Tuning a nanobody against a Devosia response regulatory domain

The binder covers a largely helical surface of its target, where acidic and hydrophobic side chains lie together beside a neighbouring loop. The target is a response regulatory domain-containing protein from an unclassified Devosia, possibly just one domain of it, and the binder is a nanobody. All structures and binding effects described here are computed, and none has been measured.

Target sequence: MTTLAGKHILVLEDEYLLAMEVVDALEELGAVVVGPAHRIDVALGLLDGSRMDAALLDVNIGGLPSTPVAKRLQDLGIPIVYATGYGVQADVAPGSAIIDKPYTLEQMSAALFTAINGR

Starting nanobody: QVQLVESGGGVVQTGDSLMLSCTVSGHISSISIVGWFRQTPRKQREFVAAITTRRGTTIYGNSVKGRFTVSRDNAKNMVYLRMNSLKPEDTAVYFCAVISRGFFGPPKEENFAYWGQGTQVTVSS

Backbone model:
Amino acid sequence: MTTLAGKHILVLEDEYLLAMEVVDALEELGAVVVGPAHRIDVALGLLDGSRMDAALLDVNIGGLPSTPVAKRLQDLGIPIVYATGYGVQADVAPGSAIIDKPYTLEQMSAALFTAINGR
Amino acid sequence: QVQLVESGGGVVQTGDSLMLSCTVSGHISSISIVGWFRQTPRKQREFVAAITTRRGTTIYGNSVKGRFTVSRDNAKNMVYLRMNSLKPEDTAVYFCAVISRGFFGPPKEENFAYWGQGTQVTVSS
Repeated sequence: MTTLAGKHILVLEDEYLLAMEVVDALEELGAVVVGPAHRIDVALGLLDGSRMDAALLDVNIGGLPSTPVAKRLQDLGIPIVYATGYGVQADVAPGSAIIDKPYTLEQMSAALFTAINGR
Repeated sequence: QVQLVESGGGVVQTGDSLMLSCTVSGHISSISIVGWFRQTPRKQREFVAAITTRRGTTIYGNSVKGRFTVSRDNAKNMVYLRMNSLKPEDTAVYFCAVISRGFFGPPKEENFAYWGQGTQVTVSS
């Protein structure tokens, strides 16, 4: 039984190959992926036109913090799961889940499920 | 368990093309990403290219973009690196390596679980 069936998940990830693997995994769990977005401005544009249940955000996108996207998501009441790179200090929205790269399917799906359903 | 064997290396001249093959033993469905790296003396391994097994999505290192092409044939459990317009700077031992399915990390050296033994490519002036 998939725990993300029908859930709309924003993915913000600048590493293209990783982003596509994440999309495939989320779709196998029944999710609808918003994006993936590889830049902050693209992600912000998607938030203007889409409703979504959660977001999976890389902490940094091309060396820039994903904070502007996180602030918009908080304003919209959308829960955030952060993915943080090896050795990168994270400045994350309060109450958000954090998973470390590299992460497993179970870590990703559980974090998203909890974020969506723990509110 | 996955085993990788590279082949197709050799000595060629500047401007030549060469195709490397990576034979993946075991069940390719357990693999999400196959990557190519290269190693010269006194340098860290350099990322060359990678391909996802499911979608065929590719990325390239800046030094090879436009000259090298990575491809796969899942039915044959093969991944290929076609190297065009070879330069002496491309001289290296080339390795294929894999990231397992269900493991989500960028195609950096430390995230590849299984590695081949390498094949030498030498480009003469």

Residues are numbered sequentially along each chain, not by an antibody scheme. At the start, all three binding loops, or CDRs, meet the target. Ile33 in CDR1 and Thr52 in CDR2 rest against target Leu17 and Glu21. Also in CDR2, Arg54 forms a salt bridge with target Glu28, and Arg55 with target Asp24 and Glu27. In CDR3, Phe104 lies among target Leu18, Glu21, Val22, Ala25, Tyr103, Thr104 and Leu105. Backbone hydrogen bonds join binder Gly102 to target Leu105, and binder Phe104 to target Tyr103.

Every swap is in the binder, and each variant is compared with its parent, the best design so far.

1. Variant T57R/R101M/G105D, modelled against the target, shows a large loss in affinity. In the parent, Thr57 rests on target Tyr16, Arg101 grazes target Glu21, and Gly105 skims target Leu18 and Pro102. The variant cannot be placed reliably on the target, so there are no new contacts to show which swap matters.

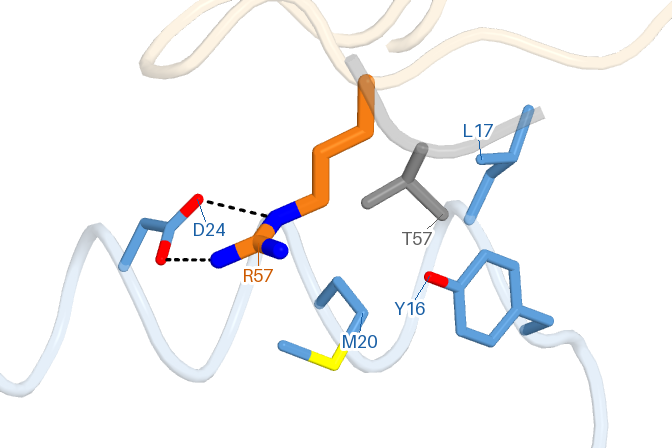
T57R beside target Tyr16, Leu17, Met20 and Asp24, with the old side chain gray, the new one orange and target residues blue. Here and below, any dashes link polar atoms that lie close in one sampled model; the text follows the consensus of the predictions, so the two can differ.

2. I59L with K108I likely makes the nanobody a tighter binder than its parent. In CDR2, Ile59 sits against target Leu17, whereas its replacement only brushes Glu15 and Leu17. CDR3 position 108 has no lasting target contact as either lysine or isoleucine. The contacts do not explain the gain. Both swaps carry forward.

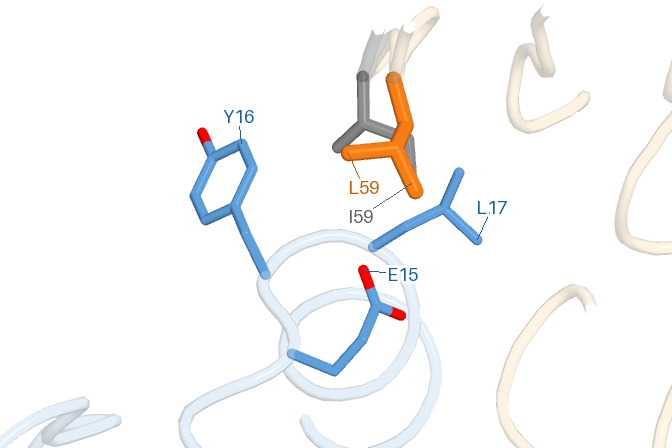
I59L beside target Glu15, Tyr16 and Leu17.

3. For the I33R/R55I variant, predicted binding strength shrinks sharply. Binder position 33 keeps its contacts with target Leu17 and Glu21. Binder Arg55 lies along target Met20 and pairs with Asp24 and Glu27, but isoleucine merely grazes Met20. Losing that charge pairing plausibly hurts, even though binder Arg54 picks up a bridge to target Asp24. I33R may share the cost, and the parent stays.

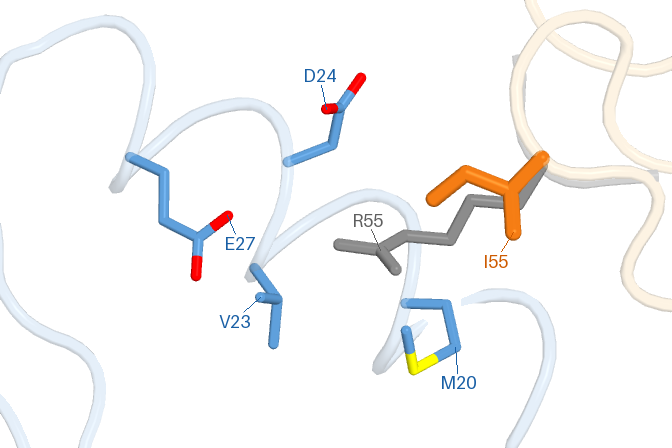
R55I beside target Met20, Val23, Asp24 and Glu27.

4. Following R55K and L59F, the nanobody is predicted to bind more weakly. Binder Lys55 keeps the salt bridges but loses target Met20. Binder Phe59 settles against target Tyr16 and Leu17, while Asn111 in CDR3 leaves target Pro102. Charge alone may be insufficient at position 55, although the bulkier residue at 59 could also be responsible. Neither swap is kept.

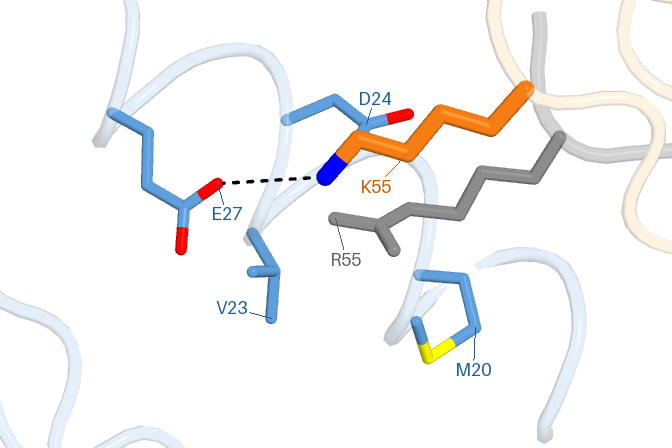
R55K beside target Met20, Val23, Asp24 and Glu27.

5. Variant I33T/F104Y shows essentially no change in computed affinity. The smaller binder Thr33 holds target Leu17 but lets go of Glu21. Binder Tyr104 reproduces the phenylalanine's contacts, backbone hydrogen bond included, which suggests that this site accepts either aromatic ring. The parent is retained.

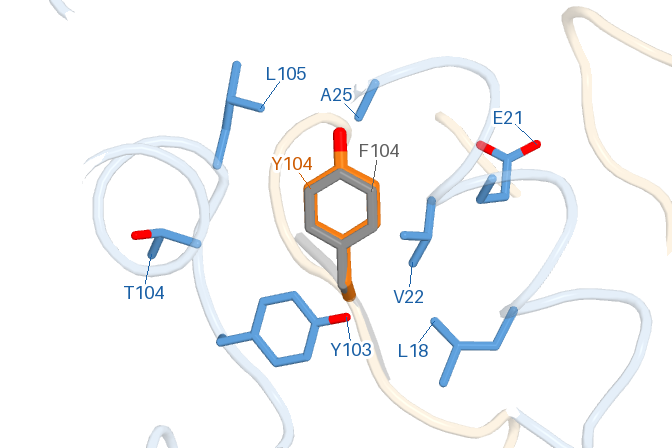
F104Y among target Leu18, Glu21, Val22, Ala25, Tyr103, Thr104 and Leu105.

6. R54G with T57Q is expected to make a looser binder. Glycine at 54 gives up the arginine's contact with target Asp24 and its salt bridge to Glu28. Binder Gln57 adds a hydrogen bond to target Tyr16 and reaches Met20. These additions may fail to repay the lost charge pairing, though the two effects cannot be separated. Both swaps are dropped.

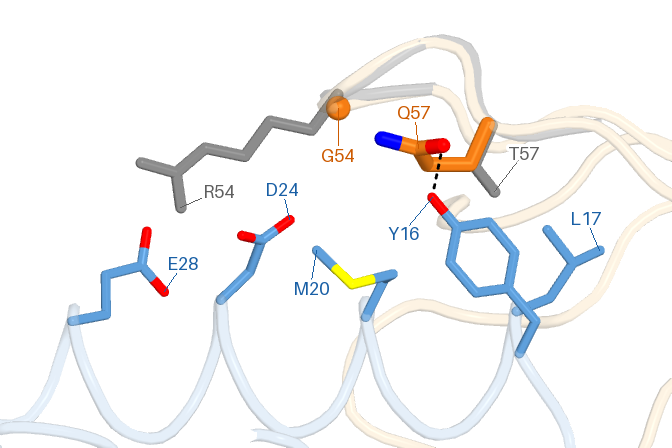
T57Q and R54G with target Tyr16, Leu17, Met20, Asp24 and Glu28.

7. For the R55M/F104I variant, modelled binding strength falls. Binder Met55 preserves the contact with target Met20 but cannot form salt bridges. Binder Ile104 keeps its contact and backbone bond with target Tyr103, yet loses the ring's other neighbours. Meanwhile, binder Arg54 shifts from target Glu28 to Asp24 and Glu27. Either the missing charge or the missing ring could explain the decline, and the parent stands.

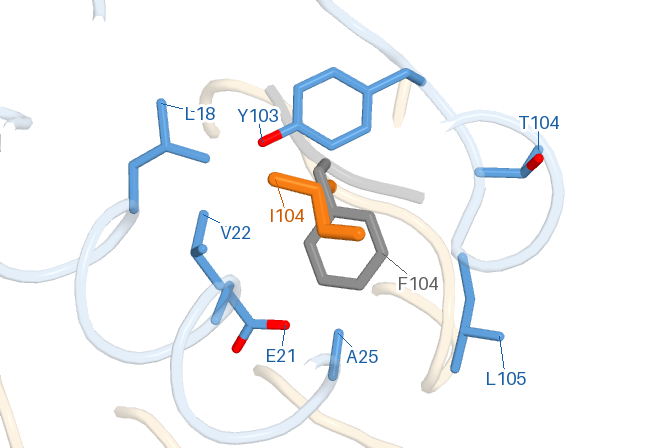
F104I among target Leu18, Glu21, Val22, Ala25, Tyr103, Thr104 and Leu105.

8. Following A50V and F103P, the nanobody is predicted to bind far more weakly. In the parent, Ala50 of CDR2 lightly touches target Leu17, and Phe103 of CDR3 leans on target Pro102. No trustworthy complex emerges for the variant, which is discarded. Proline restricts the backbone and might distort the loop between its hydrogen bonds to the target, while valine might crowd position 50.

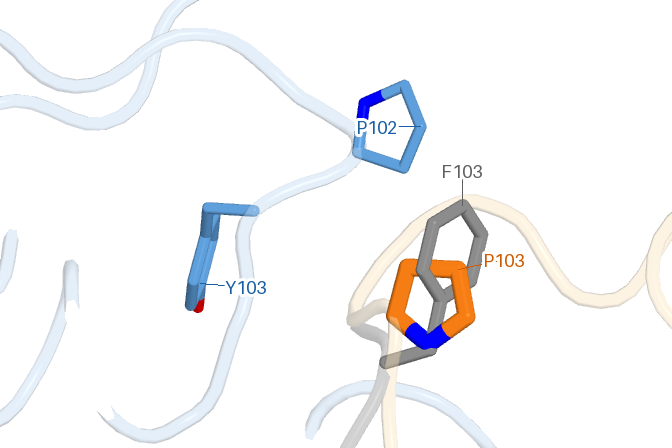
F103P beside target Pro102 and Tyr103.

9. Variant F104Y/G105Q, modelled against the target, shows a large loss in affinity. The parent's Phe104 nestles between the target's helix and loop, with Gly105 close to target Leu18 and Pro102, but the variant's placement is uncertain. Since F104Y is tolerated in variant 5, suspicion falls on G105Q, perhaps because the loop needs glycine's small size or backbone freedom. The parent stays.

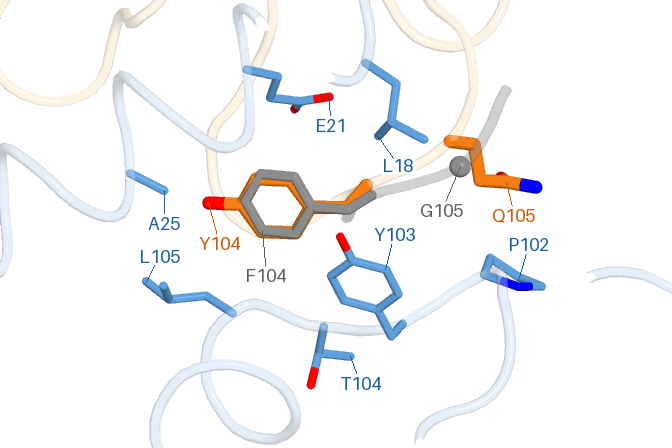
F104Y and G105Q with target Leu18, Glu21, Ala25 and Pro102 through Leu105.

10. F103R with F104T is expected to make a much looser binder. The nanobody adopts a different pose, in which Arg103 only skims target Glu21 and that position's contact with target Pro102 is gone. Binder Thr104 touches target Leu18 and hydrogen bonds to Glu15, replacing the ring's broad contact. Polar side chains appear to be poor substitutes for this aromatic pair, and neither is kept.

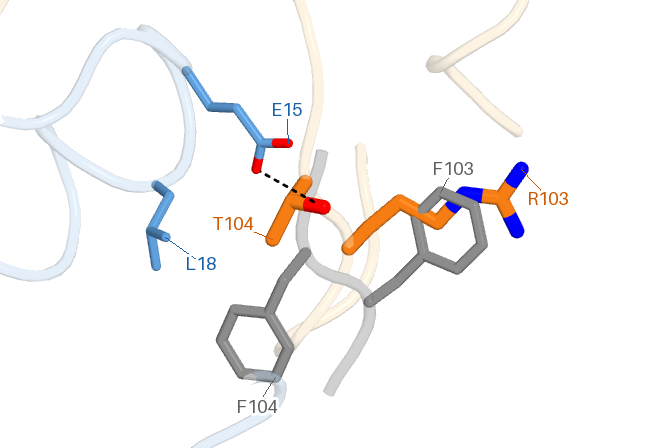
F104T and F103R near target Glu15 and Leu18, with the old binder laid onto the new pose.

11. For the R54K/R55Y variant, predicted binding strength shrinks. Binder Lys54 forms its salt bridge with target Asp24 instead of Glu28. Binder Tyr55 still lies against target Met20 and Asp24, but offers a hydrogen bond to Glu27 in place of the salt bridges. A neutral side chain probably suits this acidic patch less well, though R54K may contribute. The parent remains.

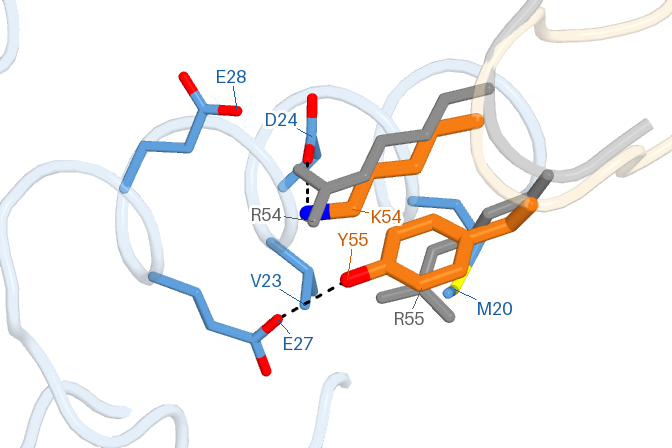
R55Y and R54K with target Met20, Val23, Asp24, Glu27 and Glu28.

12. Following F103Y and G105E, the nanobody is expected to bind far more weakly. Both parent residues lie by target Pro102, but the variant has no dependable bound arrangement to compare. Tyrosine adds only a hydroxyl, whereas glutamate adds bulk and negative charge near an acidic surface, making G105E the likelier cause. Both are dropped.

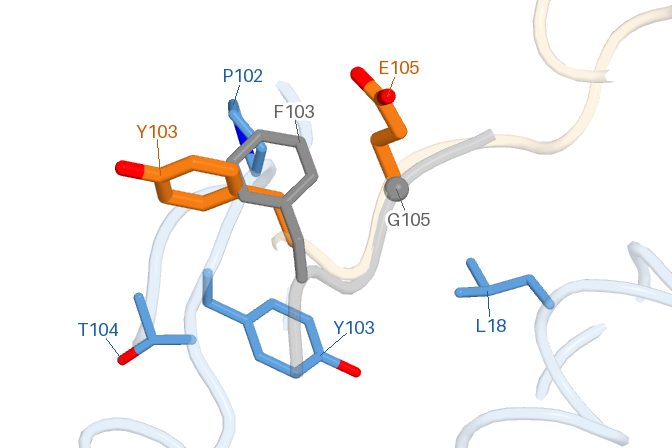
F103Y and G105E with target Leu18, Pro102, Tyr103 and Thr104.

13. Variant S32T/F103G shows a large loss in computed affinity. The parent's Ser32, in CDR1, just reaches target Glu21, while its Phe103 covers target Pro102. The variant cannot be positioned with confidence and is set aside. Glycine removes the ring and may leave CDR3 too flexible, although an effect of S32T cannot be excluded.

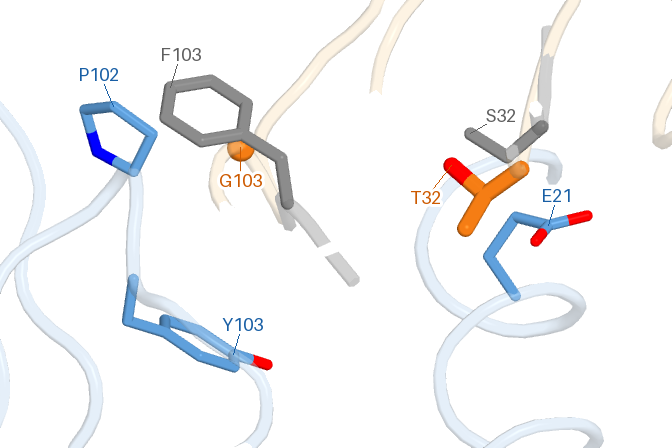
F103G and S32T with target Glu21, Pro102 and Tyr103.

14. F103Y with P106G is predicted to leave binding about as tight as the parent's. Binder Tyr103 rests on target Thr104 instead of Pro102, and binder Gly106 brushes target Glu15 and Leu18 as the proline does. Tolerance of tyrosine here strengthens the case against G105E in variant 12. The parent is retained.

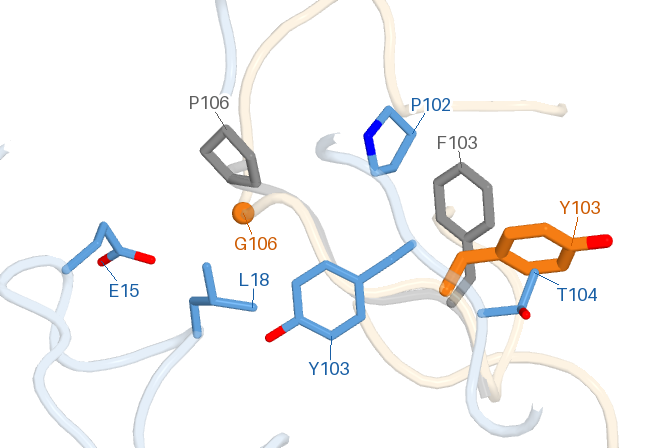
F103Y and P106G with target Glu15, Leu18, Pro102, Tyr103 and Thr104.

15. For the R54K/G105E variant, modelled binding strength drops steeply. Binder Lys54 preserves the bridge to target Glu28. Binder Glu105 presses against target Pro102, but binder Asn111 loses that contact, and Gly102 loses its backbone bond to target Leu105. Binder Arg55 also leaves target Met20. A side chain at binder position 105 may unseat CDR3, which would fit every replacement tried there. Neither swap is kept.

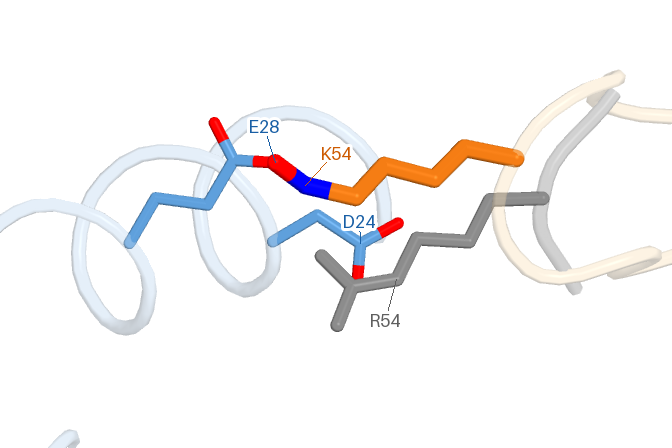
R54K beside target Asp24 and Glu28.

16. Following S100L, F103Y and N111L, all in CDR3, the nanobody is predicted to bind more strongly. Position 100 makes no stable target contact before or after. The ring at 103 moves from target Pro102 to Thr104, and binder Leu111 gives Pro102 a more hydrophobic partner than asparagine, a possible source of the gain. Elsewhere, binder Thr57, Leu59 and Pro106 gain contacts with target Leu17, Glu15 and Lys101, respectively, while binder Ile33 loses target Glu21 and Arg55 loses its bridge to target Glu27. No swap can take sole credit, and all three carry forward.

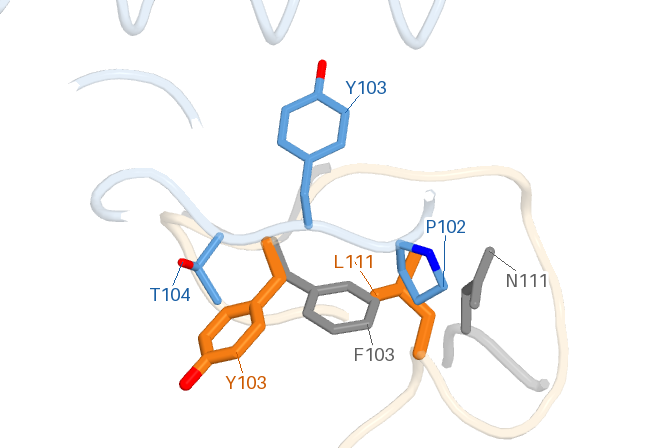
F103Y and N111L with target Pro102, Tyr103 and Thr104.

17. Variant I33Q/T57V, modelled against the target, shows a gain in affinity. Binder Gln33 keeps the contact with target Leu17, and binder Val57 keeps those with target Tyr16 and Leu17. Valine replaces threonine's hydroxyl with a methyl group, which may suit these hydrophobic neighbours, but the unchanged contacts do not settle the cause. Both swaps are kept.

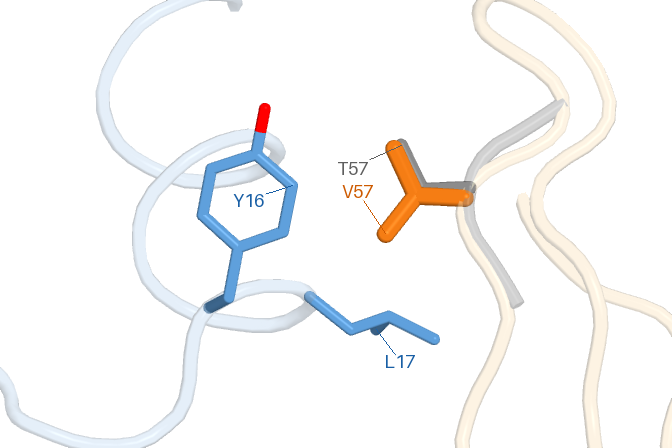
T57V beside target Tyr16 and Leu17.

The best design overall is variant 17, which carries I33Q, T57V, I59L, S100L, F103Y, K108I and N111L. It is predicted to bind far more strongly than the starting nanobody, and its interface is modelled with confidence.

Final nanobody: QVQLVESGGGVVQTGDSLMLSCTVSGHISSISQVGWFRQTPRKQREFVAAITTRRGVTLYGNSVKGRFTVSRDNAKNMVYLRMNSLKPEDTAVYFCAVILRGYFGPPIEELFAYWGQGTQVTVSS

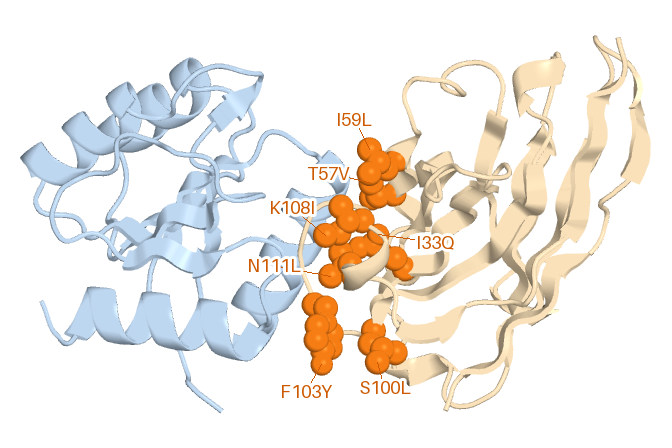
The whole final complex, with the target pale blue, the binder pale orange and side chains that differ from the start as orange spheres.

The predictions favor a binder with two anchors, though this reading rests on swaps made in combination. In CDR3, they favor an aromatic ring at 104 between the target's helix and loop, phenylalanine or tyrosine at 103, glycine at 105, and intact backbone bonds to target Tyr103 and Leu105. In CDR2, they favor arginines at 54 and 55 facing the acidic patch around target Asp24, with Arg55 also lying along target Met20.

Around these anchors, the predicted gains come with mostly hydrophobic choices: binder Val57 and Leu59 over target Leu17, and binder Ile108 and Leu111, both of which meet target Pro102 in the final complex. Binder position 33 accommodates glutamine. The changes to avoid are those that repeatedly accompany predicted losses: replacing either arginine, removing the ring at 103 or 104, and putting a bulky or acidic side chain at 105.